Side chains at the interface of a minibinder and a DUF3828 protein

The target is a DUF3828 domain-containing protein, or possibly one domain of it. Its site consists of helical segments and loops, where many acidic side chains lie among aromatic ones.

Target sequence: MRLVPLAASLFLALTGLANAQAYDTPQDLLEAFYEPYVSGEFYEDESPFRSAALQALYDADADSTPAGEMGALSFDPYIDGQDYELTDFVIGEPQIDGDTAIVDVDFRNFGAARHLTYDLVFEDGGWRIDDVVSTNPENQYRLSEIFAGAASIAN

The starting minibinder, 69 residues long: MKFEFELYYYNKNGEEVTVIYIVEFDTSKLDNKEISYKLDVIARKLFAQVKKDYPENIEVFLRGVRAIG

All structures and outcomes here are computed rather than measured, and real binding may differ. Each variant is made from the running best, initially the starting design, and compared with it. Residues are the binder's unless assigned to the target.

1. What happens with glutamate in place of Tyr37 and lysine in place of Phe47, both on the binder's helix? The pair is predicted to impair binding greatly. Tyr37 hydrogen-bonds to target Gln55 and Asp59, while Phe47 rests against target Gln82, Asp83 and Tyr84. With both rings replaced, the binder cannot be placed reliably.

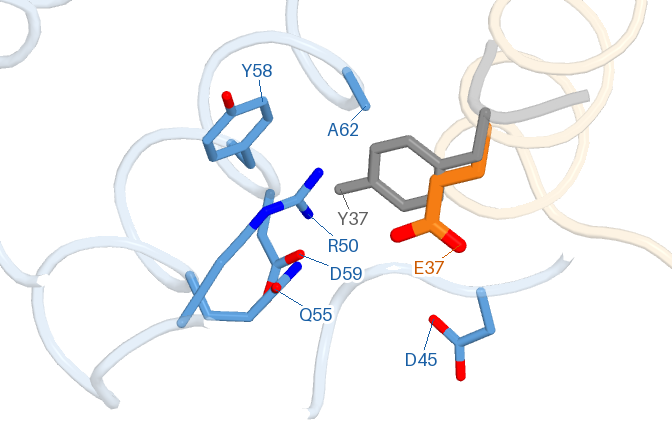
Glutamate (orange) in place of Tyr37 (gray), with target residues including Gln55, Tyr58 and Asp59 in blue. Each close-up shows one of several predicted models, with close polar atoms joined by dashes; the text follows the consensus of the predictions, so the two can differ.

2. What about leucine in place of Lys33, with lysine in place of both Val41 and Phe47? These helix substitutions are computed to be strongly unfavorable. Originally Lys33 lies against target Asp59 and Ala62, and Val41 against target Glu44. The new arrangement is uncertain, though sharing Lys47 with the previous variant makes that substitution a suspect.

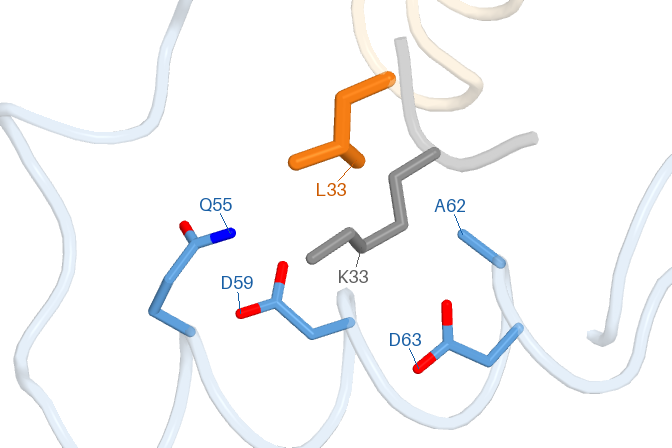
Leucine in place of Lys33, with target Asp59, Ala62 and Asp63.

3. How does histidine in place of Val65 fare on the third strand? It is predicted to improve binding greatly. Valine only grazes the target loop, whereas histidine hydrogen-bonds to the backbone of its Gly68 and lies against its Glu69 and Met70. A longer, polar side chain probably suits this exposed backbone. This variant becomes the running best.

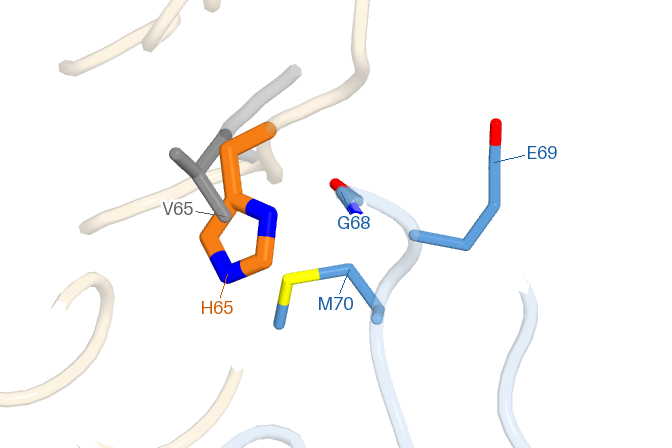
Histidine in place of Val65, with target Gly68, Glu69 and Met70.

4. Suppose lysine stands in place of Arg44, and valine in place of His65? The result is computed to be very unfavorable. On the helix, lysine keeps arginine's contacts with target Phe42 and Glu46, but loses its hydrogen bond to target Tyr37 and salt bridge to target Asp76. Valine also undoes the preceding gain, so lysine's own cost is unknown.

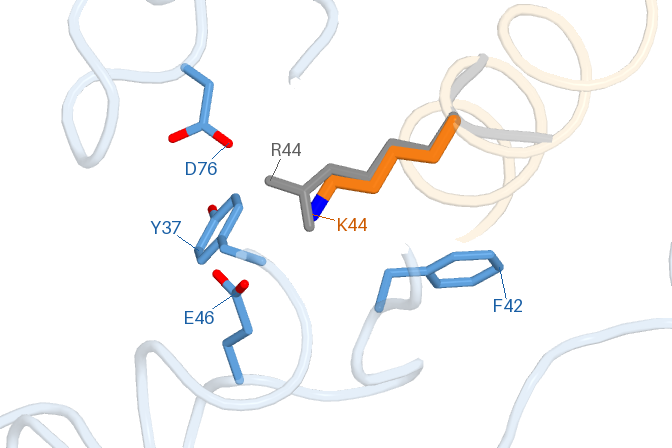
Lysine in place of Arg44, superimposed, with target Tyr37, Phe42, Glu46 and Asp76.

5. What does methionine in place of Arg66 do? Predicted binding is about the same, although the binder shifts. Both residues pair with target Gly68 through a hydrogen bond between backbones, which plausibly explains why this strand position accepts either side chain.

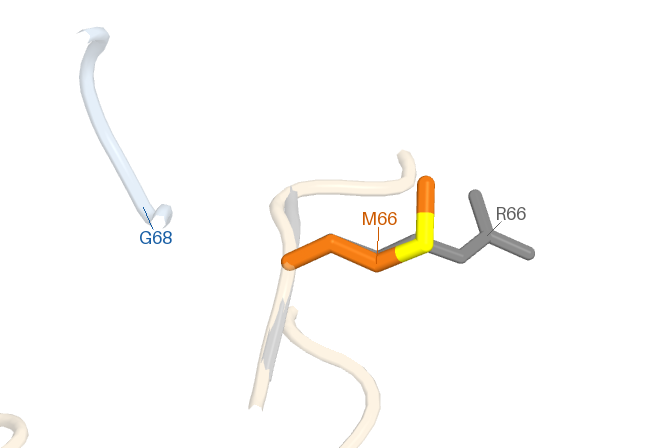
Methionine in place of Arg66, superimposed, with target Gly68.

6. And valine in place of Phe47? This single substitution is predicted to impair binding severely. The ring spans target Gln82 and Asp83, while valine reaches only the aspartate, and the binder moves. Being hydrophobic is apparently insufficient here without the reach and broad face of phenylalanine.

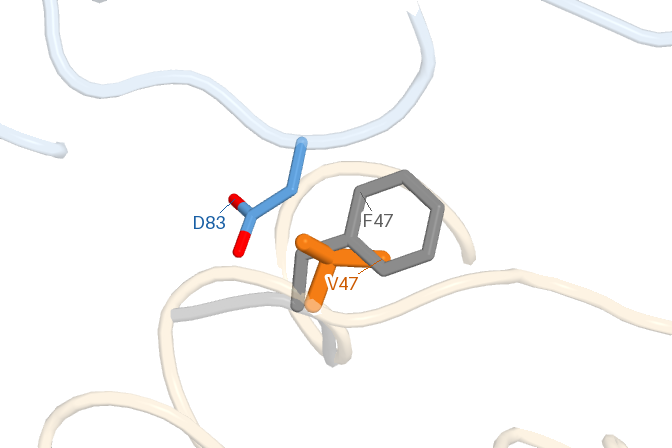
Valine in place of Phe47, superimposed, with target Asp83.

7. What follows from alanine in place of Phe47 and threonine in place of His65? Together they are computed to be highly unfavorable. The rings that meet the target around its Gln82 and Gly68 both give way to short side chains. No dependable complex emerges, and the two effects cannot be separated.

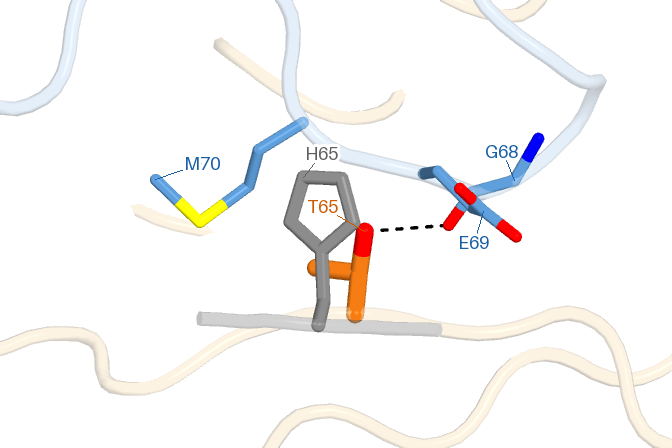
Threonine in place of His65, with target Gly68, Glu69 and Met70.

8. How does the third strand take valine in place of His65 and arginine in place of Ala67? The combination is predicted to impair binding sharply. Histidine's hydrogen bond to target Gly68 disappears and the binder shifts. Arginine, like alanine before it, only skims the target loop, seemingly offering nothing in return.

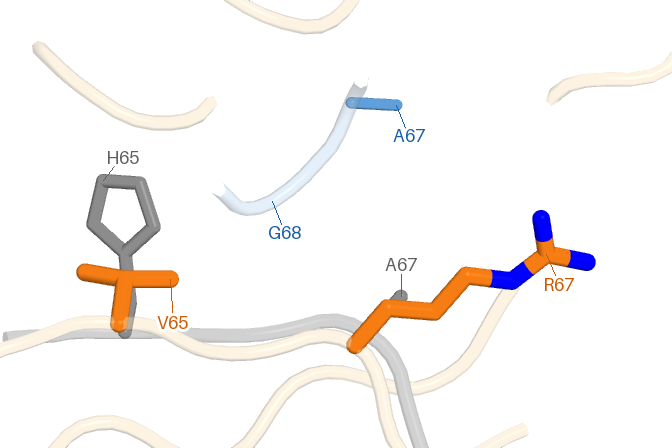
Valine in place of His65 and arginine in place of Ala67, superimposed, with the target's Ala67 and Gly68.

9. What comes of tryptophan in place of Tyr37? It is computed to be roughly neutral. Tyrosine hydrogen-bonds to the target helix at Gln55, Tyr58 and Asp59, whereas tryptophan bonds to the backbone of target Tyr43 and Glu44. One set of contacts may compensate for the other.

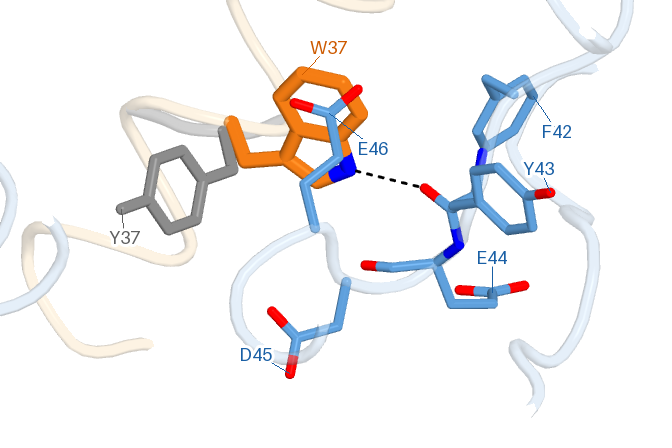
Tryptophan in place of Tyr37, superimposed, with target Tyr43, Glu44 and Glu46.

10. And threonine in place of Tyr37? Predicted binding hardly changes. Threonine gives up tyrosine's hydrogen bonds and merely brushes target Glu44. As in the tryptophan variant, Lys33 gains a salt bridge to target Asp59, which may offset the loss. A residue with many contacts can thus be replaceable.

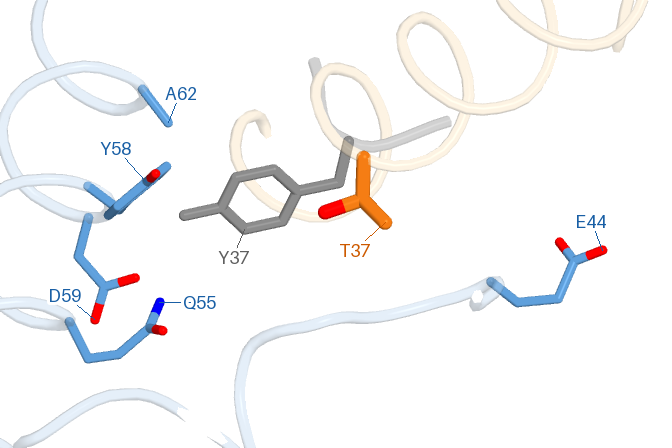
Threonine in place of Tyr37, with target Glu44, Gln55 and Asp59.

11. What of alanine in place of Phe47, arginine in place of Phe61 and tyrosine in place of Leu62? The set is computed to be strongly unfavorable. Position 61 stays peripheral, and tyrosine preserves leucine's contacts with target Met70 and Gln82. Alanine has no lasting contact, and His65 and Arg66 lose their bonds to target Gly68. Given variant 6, losing Phe47 is the likeliest cause.

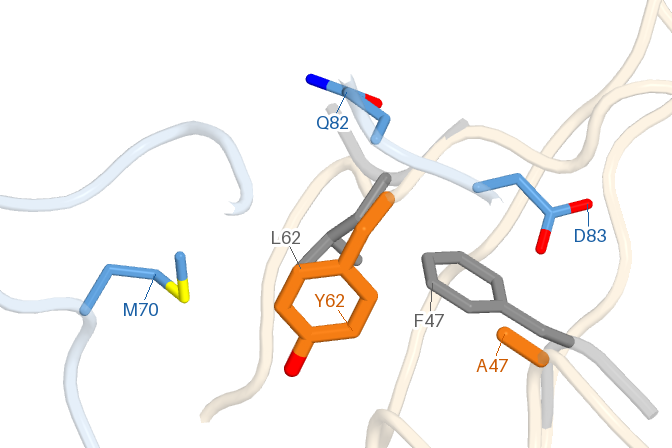
Tyrosine in place of Leu62 and alanine in place of Phe47, with target Met70, Gln82 and Asp83.

12. Suppose glutamine in place of Arg63 joins valine in place of His65 and arginine in place of Ala67? This is predicted to impair binding greatly. Arg63 has no stable partner, and glutamine scarcely reaches target Met70. As in variant 8, the binder shifts and histidine's hold on the loop is gone, probably the main cost.

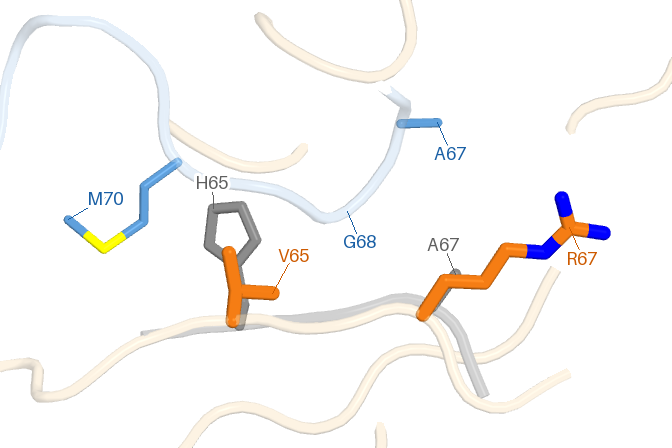
Valine in place of His65 and arginine in place of Ala67, superimposed, with the target's Ala67, Gly68 and Met70.

13. How does the helix respond to asparagine in place of Ser36 and lysine in place of Ala48? The pair is predicted to improve binding. Serine simply rests against target Ala62, while asparagine's amide hydrogen-bonds to the backbone of target Ala62, Thr65 and Gly68. Where alanine has no regular partner, lysine forms a salt bridge with target Glu41, bonds to the backbone of target Gly40 and lies along target Phe42. Either substitution may contribute, and both enter the running best.

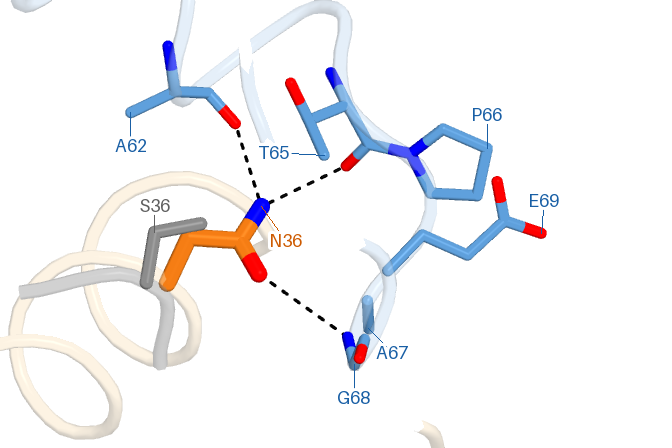
Asparagine in place of Ser36, with target Ala62, Thr65 and Gly68.

14. What happens with serine in place of Asn36, lysine in place of Tyr37 and valine in place of His65? The variant is computed to be very unfavorable. Lysine trades tyrosine's hydrogen bonds for a salt bridge to target Asp45. Positions 36 and 65 both lose their bonds to the target backbone, which probably matters more, given the tolerance seen at position 37.

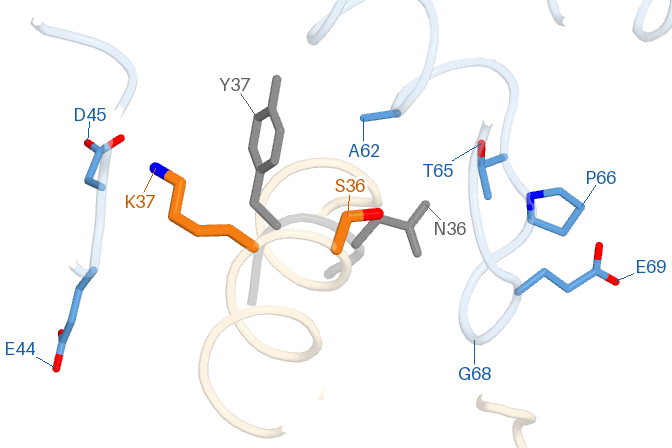
Lysine in place of Tyr37 and serine in place of Asn36, with target Asp45, Ala62, Thr65 and Gly68.

15. What about valine in place of Asn32 and methionine in place of Arg66? The computed effect is essentially neutral. On the helix, asparagine's bonds to the backbone of target Asp63, Thr65 and Ala67 give way to valine's packing against target Asp63 and Ala67, perhaps a fair exchange. Methionine retains the backbone pairing with target Gly68.

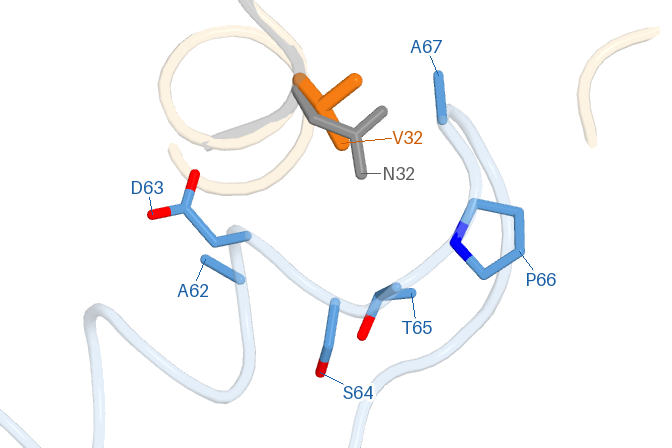
Valine in place of Asn32, with target Asp63, Thr65 and Ala67.

16. And tryptophan in place of Asn32, with asparagine in place of both Lys51 and Arg66? These are predicted to impair binding severely. Tryptophan leans on target Pro66 and Ala67 without the former hydrogen bonds. Helix position 51 loses its salt bridge to target Asp83, and position 66 its backbone bond to target Gly68. Any of these losses could be responsible.

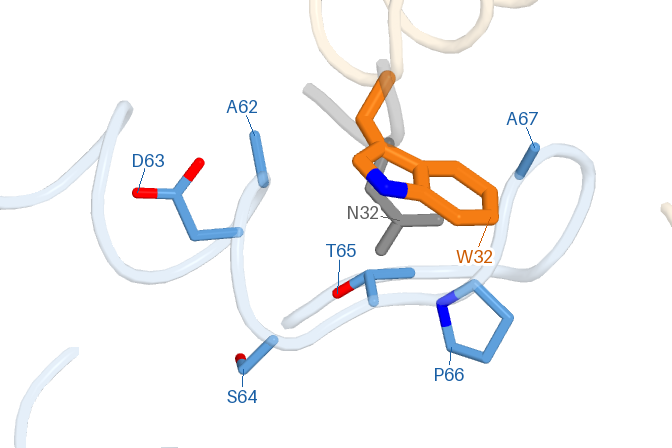
Tryptophan in place of Asn32, with target Thr65, Pro66 and Ala67.

17. What follows from phenylalanine in place of Leu7, valine in place of Leu39 and alanine in place of Asn57? The combination is computed to be favorable and becomes the running best. Position 7, on the first strand, and position 57, in a loop, have no sustained target contact before or after. On the helix, valine touches target Gly68 less than leucine does. Elsewhere, His65 and the binder's Ala67 gain contacts with target Glu69, but the substituted residues' own contacts do not explain the gain.

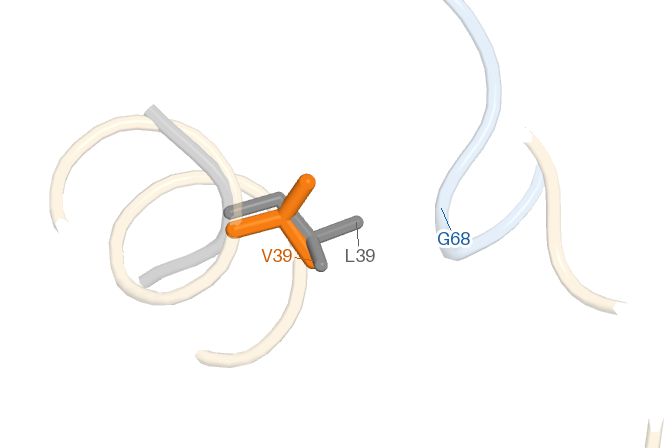
Valine in place of Leu39, with target Gly68.

18. How does arginine in place of Phe61 fare alone? Predicted binding stays much the same. Either side chain only grazes target Gln82, so this strand position seems to contribute little. That strengthens the case against Ala47 in variant 11.

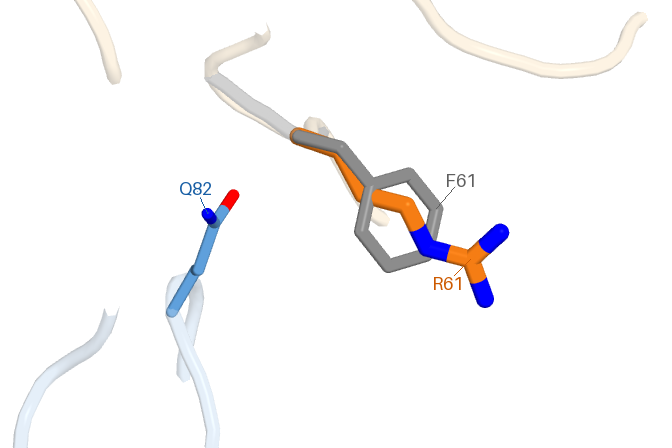
Arginine in place of Phe61, with target Gln82.

19. What does arginine in place of Ala67 do alone? It is computed to be about neutral. Both residues bond to target Glu69 through their own backbone, and the added charge forms no salt bridge. This again suggests that losing His65 is the trouble in variants 8 and 12.

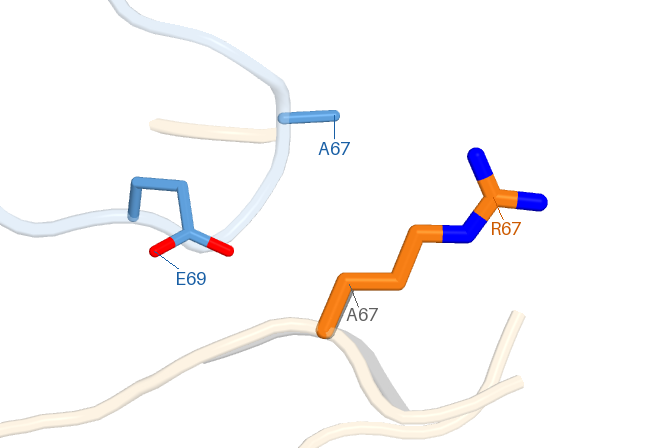
Arginine in place of Ala67, with the target's Ala67 and Glu69.

The overall best is variant 17, predicted to bind far better than the start. It carries Phe7, Asn36, Val39, Lys48, Ala57 and His65.

Its sequence: MKFEFEFYYYNKNGEEVTVIYIVEFDTSKLDNKEINYKVDVIARKLFKQVKKDYPEAIEVFLRGHRAIG

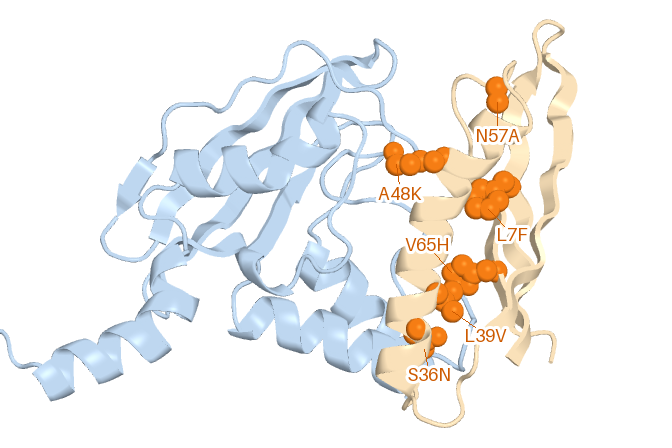
The final complex, with the target pale blue, the binder pale orange and side chains that differ from the start as orange spheres.

What, then, does this target want? The predictions most clearly favor phenylalanine at 47, spanning target Gln82 and Asp83, and histidine at 65, hydrogen-bonding to the backbone of target Gly68. They also favor an amide at 36 together with lysine at 48, both reaching target backbone, and Phe7, Val39 and Ala57 as a group. The best design keeps Arg44 and Lys51 opposite target carboxylates, though neither is tested alone. Position 37 tolerates tryptophan or threonine, and 66 and 67 tolerate the single substitutions that preserve their backbone bonds. Above all, the predictions argue against small side chains or lysine at 47, and against valine at 65.